# Fitting a minibinder to a TNase-like domain from Chelatococcus

The most distinctive residue at this site is a tryptophan, carried on a strand of the target alongside valines and an isoleucine. The target is a TNase-like domain-containing protein from Chelatococcus, and the sequence here may be just one domain of it. The binder is a helical miniprotein of 94 residues. All the structures and outcomes below are computed predictions, and none comes from a laboratory measurement.

Target: MERSEIPAAVSVRGVAQRGTFAAEVLRVVDGDTIEARVAVWPGHEIRTKVRIAGLDAPERAGRCREERRAAQAAHEALARLVRDGGIVLSQVQPDKYFGRVVARVFDAKDQDVGALLREAGHARAYAGGRRDSWCNGQAQHRDPPVTPMRQG

Starting binder: HRRRFSRREREELIKRLRADEKIAKKMLRENPGSPQLQFLLHLIRYHRRRLENDDDDDDDDDDDDDYDDDDDRELLFSVLRVMESVKDYWYRHR

Here is the predicted structure of the unmutated complex.
Amino acid sequence: MERSEIPAAVSVRGVAQRGTFAAEVLRVVDGDTIEARVAVWPGHEIRTKVRIAGLDAPERAGRCREERRAAQAAHEALARLVRDGGIVLSQVQPDKYFGRVVARVFDAKDQDVGALLREAGHARAYAGGRRDSWCNGQAQHRDPPVTPMRQG
Amino acid sequence: HRRRFSRREREELIKRLRADEKIAKKMLRENPGSPQLQFLLHLIRYHRRRLENDDDDDDDDDDDDDYDDDDDRELLFSVLRVMESVKDYWYRHR
Repeated sequence: MERSEIPAAVSVRGVAQRGTFAAEVLRVVDGDTIEARVAVWPGHEIRTKVRIAGLDAPERAGRCREERRAAQAAHEALARLVRDGGIVLSQVQPDKYFGRVVARVFDAKDQDVGALLREAGHARAYAGGRRDSWCNGQAQHRDPPVTPMRQG
Repeated sequence: HRRRFSRREREELIKRLRADEKIAKKMLRENPGSPQLQFLLHLIRYHRRRLENDDDDDDDDDDDDDYDDDDDRELLFSVLRVMESVKDYWYRHR
């Protein structure tokens, strides 16, 4: 509806619907970052990277093979979670070190993607401060059942 | 190979971003809590700081991630376009 697409923040008396933005996933960058087309204004979308808030995920360029494999698994898990393409961002905050935003991400089933990644062992909760190594191995990282390398 | 803005382009973009930042802050003071304005102000500030901090020599082909990359240039121009629409809406509905 035409006029209602303008944000109605002034219509709320002390309850502003904070910061939910519909978005479409363009690609998964790594286990905690996606690139998305975000509907920021009626009739307008921007393409930006979104880091999922509150997570510490293993990095693809990590120091050890275990971390790099965990990063691949996290990437695949995130890709599966957002495979339908539609997501919702909430609590969007600036990322002062990078040209992207930090947000909570909900999938098409309204599930908190960050929480699902943590529950599956693909990421750890991160509240700031020092990050524990992923190279001690045991991880919470969850390996999906990988078809054994046929060589294989 | 790099796709940096020329010095003149960069100075013009910085001037425009500073102007848009000032307007966005004014809008946000009148609409505190607008998620759209907060989002846009964040992106405007980011691009302004990037362009201002990239003012010295362009020696480093180090691929920070950005204006060397067509995606980030596209984001910058998308933000500027959206801000024009926001300003038009603002002045029609003031």

The starting design meets the target with two helices. On helix 2, the binder's F39 sits among the target's F21, V38, V40, V92 and V101, with P35, Q36, H42 and Y46 making contacts around it. On helix 3, the binder's L75 and S78 rest against the target's I46, while V82, S85, V86 and Y89 line the region around the target's W41 and H44. The binder's E74 forms a salt bridge with the target's R47.

Each mutant carries one edit to the binder and is compared with the running best, which is initially the starting design.

## R50→K

The binder with R50→K is predicted to match the running best. Position 50 lies on helix 2, and neither arginine nor lysine keeps a lasting contact with the target there. The binder settles a little differently, but the edit preserves the positive charge and has no interaction to disturb, which probably explains the tie. R50 stays.

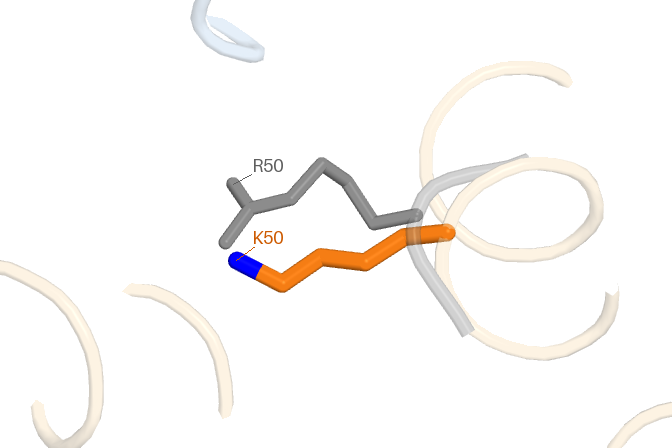
R50→K is shown with the old side chain in gray and the new one in orange, while target residues, blue in these close-ups, are too distant to appear. The close-ups each come from a single predicted structure, whose polar contacts are dashed; the text counts only contacts that most of the models share.

## S78→Y

For the S78→Y mutant, we'd expect binding to be far weaker than the running best's. The small serine on helix 3 lies directly against the target's I46. With tyrosine in its place, the complex cannot be modelled with confidence, so there are no new contacts to inspect. The likely cause is crowding: a large, rigid ring where serine already reaches the target could hold the whole helix away. S78 stays.

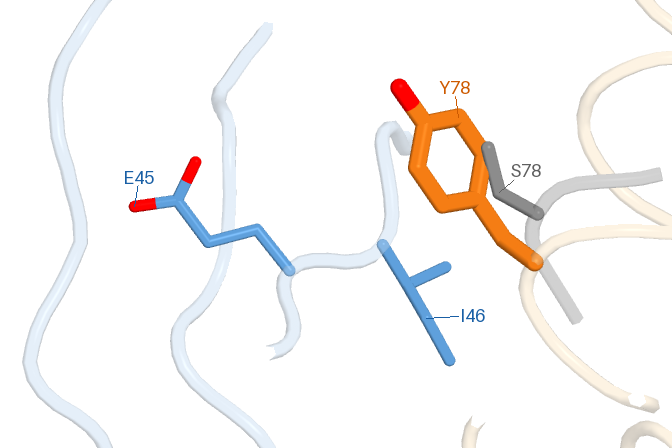
S78→Y is shown with the target's E45 and I46.

## D71→R

If I had to sum up the prediction for D71→R in a word, it'd be better. The aspartate, early in helix 3, has no persistent partner on the target. Arginine reaches the target's E35 to form a salt bridge and also lies against the target's R27. That puts two positive charges close together, but the pairing with E35 plausibly outweighs the repulsion.

The binder also repositions. Its L40, L43 and L75 gain contacts with the target's W41, I46 and R47 respectively, while its V82 leaves the target's V40 and its S85 loses snug contact with H44. Some of the benefit may come from this rearrangement. The mutant becomes the running best.

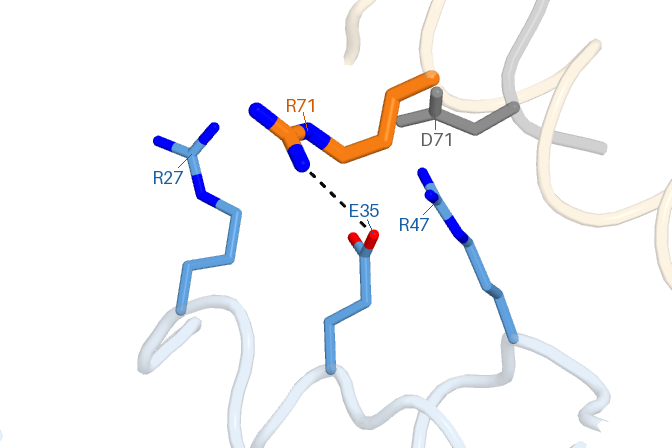
D71→R is shown with the target's R27, E35 and R47.

## S85→A

The binder with S85→A is predicted to outbind the running best. Serine, on helix 3, makes a hydrogen bond to the target's H44, and alanine replaces it with a simple nonpolar contact against the same histidine. An interface hydrogen bond can be worth little when both partners could bond to water instead. Alanine also favors a helix more than serine does, and either effect could contribute.

Elsewhere, the binder's N31 gains a hydrogen bond to the backbone of the target's S4, and its D64 and D65 pair with the target's R27 and R60. The binder's Q36, L37 and L40 lose touch with W41. The edit is carried forward alongside R71.

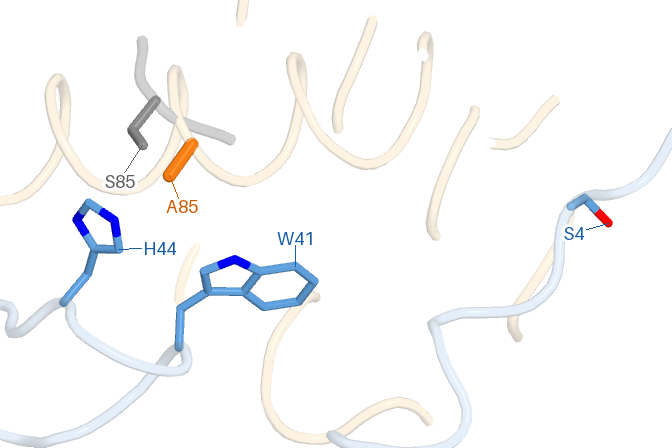
S85→A is shown with the target's S4, W41 and H44.

## R94→D

For the R94→D mutant, we'd expect binding to be on par with the running best's. The binder's C-terminal arginine only grazes the target's R3, whereas aspartate rests against the target's R13 in an altered docking arrangement. The binder's E30, N31 and S34 pick up the target's R13, V12 and Q17. In exchange, N31 loses the target's S4, P35 loses G19 and D65 loses R60. These gains and losses appear to cancel, and R94 stays.

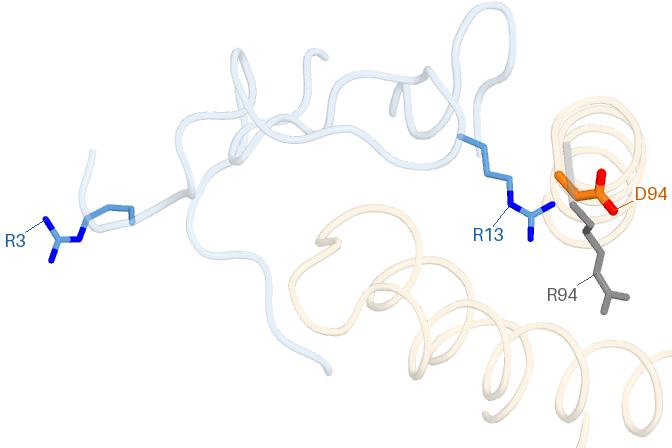
R94→D is shown with the target's R3 and R13.

## L75→Q

In a word, the forecast for L75→Q is better. Leucine, on helix 3, leans against the target's R47 but cannot form hydrogen bonds with its side chain. Glutamine bonds to the backbone of the target's R47 and G99, and also to T48. Its amide can both donate and accept hydrogen bonds, so it seems well suited to a spot where the target presents polar backbone groups between a strand and a loop.

As the binder adjusts, its Q36 regains the target's W41, its L40 meets V40 and its H42 meets D95. The bond from the binder's N31 to the target's S4 disappears, as do the salt bridges from D64 to R27 and K49, so those outlying contacts look dispensable. The running best now carries R71, Q75 and A85.

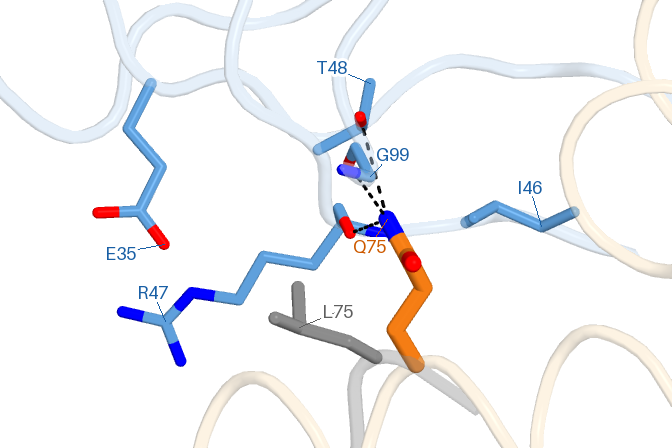
L75→Q is shown with the target's E35, I46, R47, T48 and G99.

## V86→A

The binder with V86→A is predicted to match the running best. Both valine and alanine touch the target's W41 from helix 3. A single methyl group is apparently enough to maintain this contact, and valine's extra bulk brings no clear advantage. The running best keeps V86.

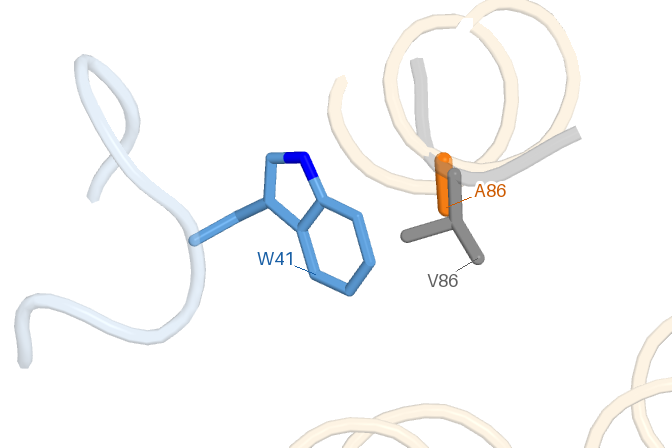
V86→A is shown with the target's W41.

## P35→A

For the P35→A mutant, we'd expect binding to be level with the running best's. Proline, near the start of helix 2, sits against the target's G19 and F21, and alanine reaches the same residues. This suggests that a compact nonpolar side chain is sufficient and that proline's rigid ring is not essential. P35 stays.

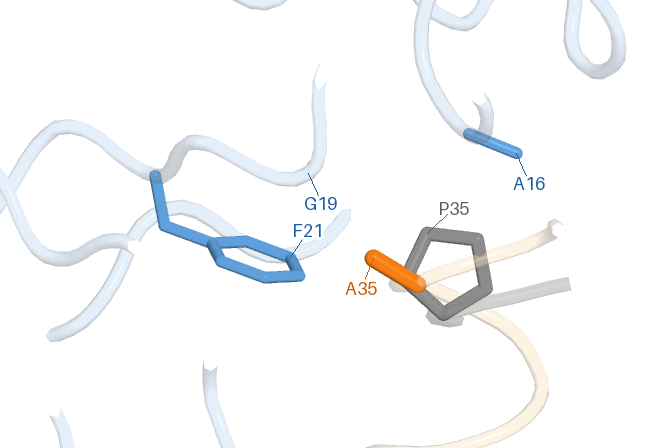
P35→A is shown with the target's A16, G19 and F21.

## R94→V

If I had to sum up the prediction for R94→V in a word, it'd be neutral. In the current running best, the terminal arginine has no consistent contact with the target, and valine finds none either. The binder moves and its Y89 slips off the target's P7, at no evident cost. A nonpolar side chain seems to have nothing to bury itself against here, and the edit is dropped.

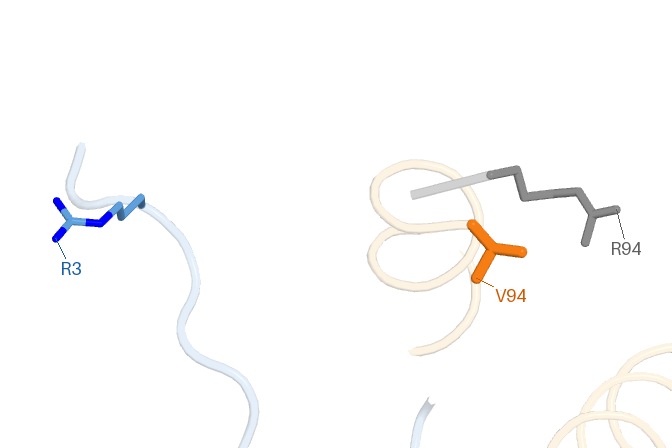
R94→V is shown with the target's R3.

## F39→W

The binder with F39→W is predicted to underperform the running best. Phenylalanine, on helix 2, occupies the largely hydrophobic pocket formed by the target's F21, V38, V40, T48, V92 and V101. Tryptophan touches the same residues, so its added size recruits no new partner.

The binder is displaced, however. Its Q36, L40 and H42 lose the target's W41, V40 and D95 respectively, and new contacts from its D66 to the target's K49 and from V82 to V40 apparently fail to compensate. A reasonable inference is that phenylalanine already fills the pocket and the larger ring pushes the rest of helix 2 out of place. F39 stays.

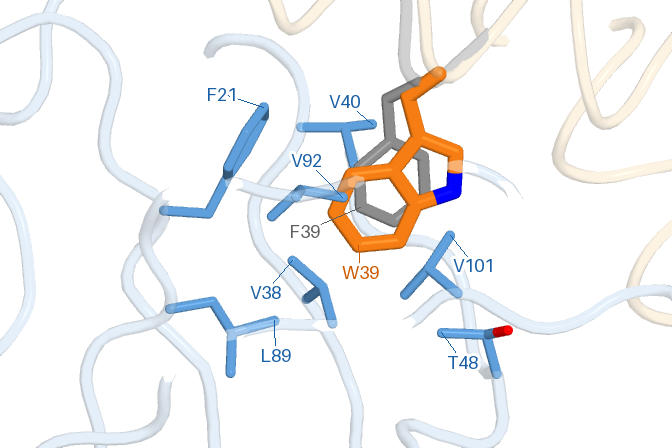
F39→W is shown with the target's F21, V38, V40, T48, L89, V92 and V101.

## V82→I

For the V82→I mutant, we'd expect binding to be comparable to the running best's. Valine, on helix 3, nestles among the target's W41, H44 and I46, and the slightly longer isoleucine keeps these neighbors. The binder's Q75 gains a contact with I46 as its V79 loses one, and its Q36 leaves W41. The site seems to accept either branched hydrophobic residue, and V82 is retained.

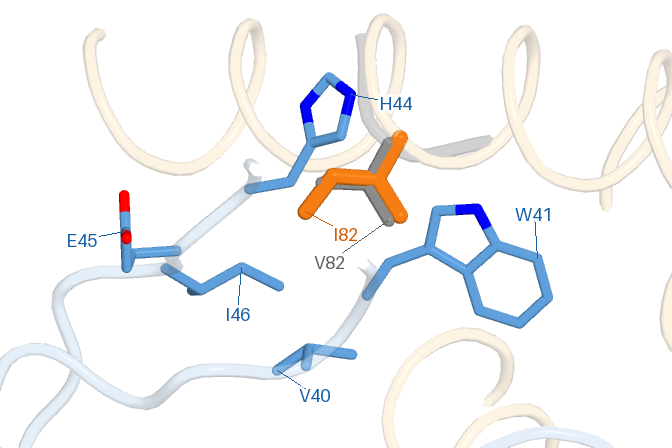
V82→I is shown with the target's V40, W41, H44, E45 and I46.

## L43→M

The one-word forecast for L43→M is neutral. Leucine, on helix 2, touches the target's I46 and G99. The more flexible methionine keeps G99 but trades I46 for R100. The binder's F39 picks up I46, while its L40 loses the target's V40. The nonpolar contacts seem to be redistributed without a net gain, so L43 stays.

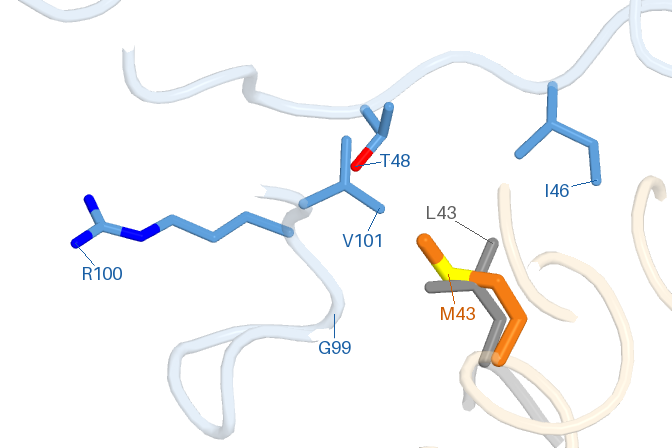
L43→M is shown with the target's I46, T48, G99, R100 and V101.

## E30→I

The binder with E30→I is predicted to match the running best. Glutamate, on helix 1, only brushes the target's R3, and isoleucine has no regular partner on the target. Losing the negative charge makes no clear difference, which suggests that its proximity to R3 contributes little. E30 stays.

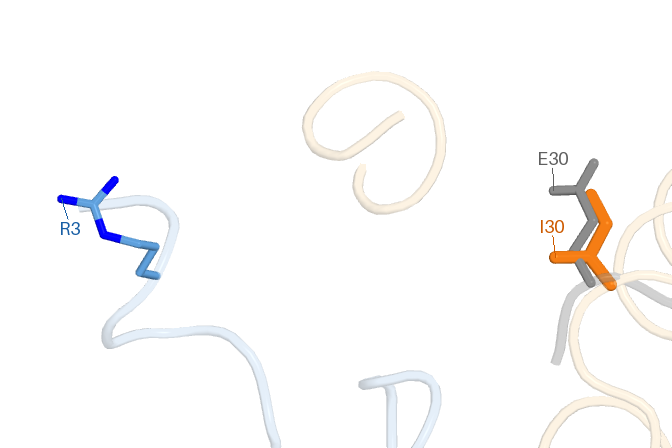
E30→I is shown with the target's R3.

## Y89→V

For the Y89→V mutant, we'd expect binding to be on par with the running best's. Tyrosine, late in helix 3, hydrogen-bonds to the backbone of the target's E5 and lies against I6, P7 and W41. Valine retains only a glancing contact with P7.

The contacts alone do not explain why so much can be lost without penalty. One possibility is that the target's N-terminal loop is mobile and offers little dependable grip. The running best keeps Y89.

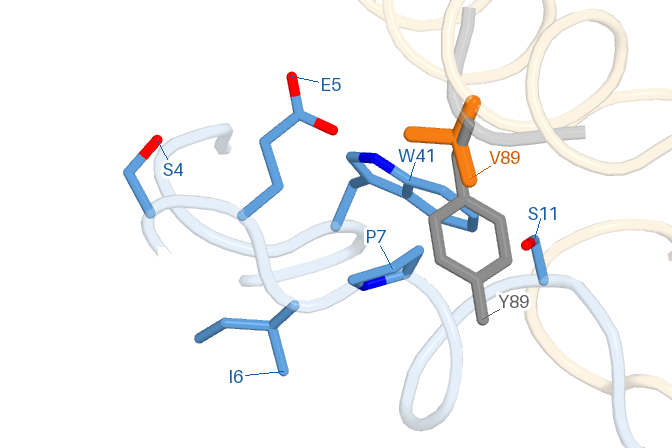
Y89→V is shown with the target's S4, E5, I6, P7, S11 and W41.

## R94→E

Summed up in a word, the prediction for R94→E is neutral. Neither arginine nor glutamate holds on to the target from the end of the chain. Aspartate and valine also tie with arginine here, so this position appears indifferent to charge, probably because it lies outside the main interface. R94 stays.

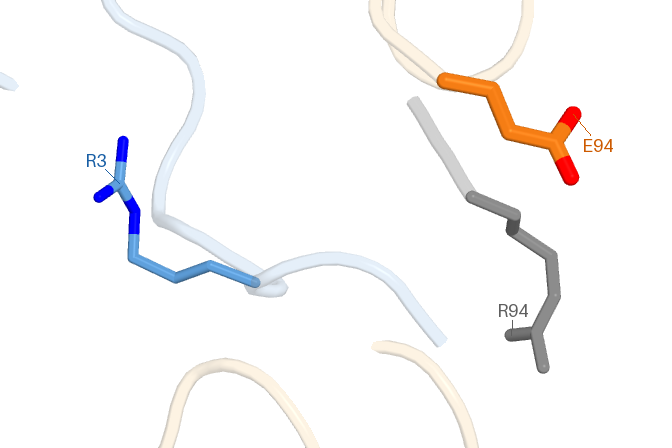
R94→E is shown with the target's R3.

## The best design

The best design combines D71→R, L75→Q and S85→A, all on helix 3. It is predicted to bind far better than the starting design, and its interface is modelled with confidence.

Final binder: HRRRFSRREREELIKRLRADEKIAKKMLRENPGSPQLQFLLHLIRYHRRRLENDDDDDDDDDDDDDYDDDRDREQLFSVLRVMEAVKDYWYRHR

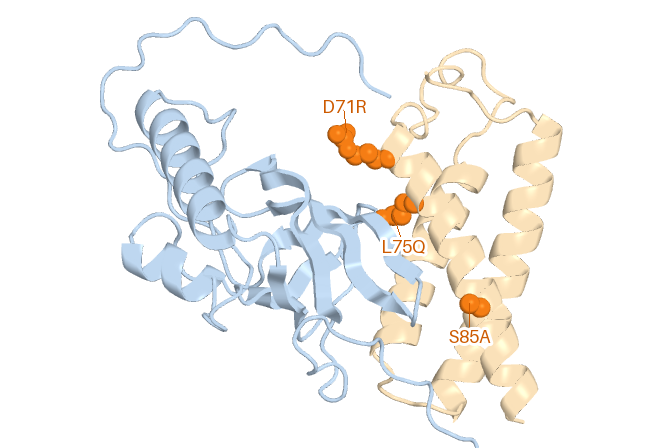
The whole final complex is shown with the target in pale blue, the binder in pale orange and the side chains that differ from the start as orange spheres.

## What this target wants from a binder

The predictions favor a hydrophobic core of closely matched size. On helix 2, the binder's F39 fills the pocket around the target's F21, V38 and V101, and phenylalanine suits it better than tryptophan. Around it, position 35 accepts proline or alanine, and position 43 accepts leucine or methionine. The binder's H42 and Y46 contact the target's loop from P94 to R100, though neither is varied here.

Along helix 3, the predictions favor small to medium side chains facing the target's W41, H44 and I46. That means serine at binder position 78, valine or isoleucine at 82, alanine rather than serine at 85, and valine or alanine at 86. Earlier in the helix, they favor specific polar partners: glutamine at 75 for the target's T48 and the backbone of R47 and G99, and arginine at 71 for the target's E35. The binder's E74, also unvaried, keeps its salt bridge with R47.

The main thing to avoid is extra aromatic bulk where the fit is already close, as with tryptophan at 39 and especially tyrosine at 78. The edits tried at binder positions 30, 50, 89 and 94 leave predicted binding about the same, even when contacts visibly change, so these positions look like lower priorities.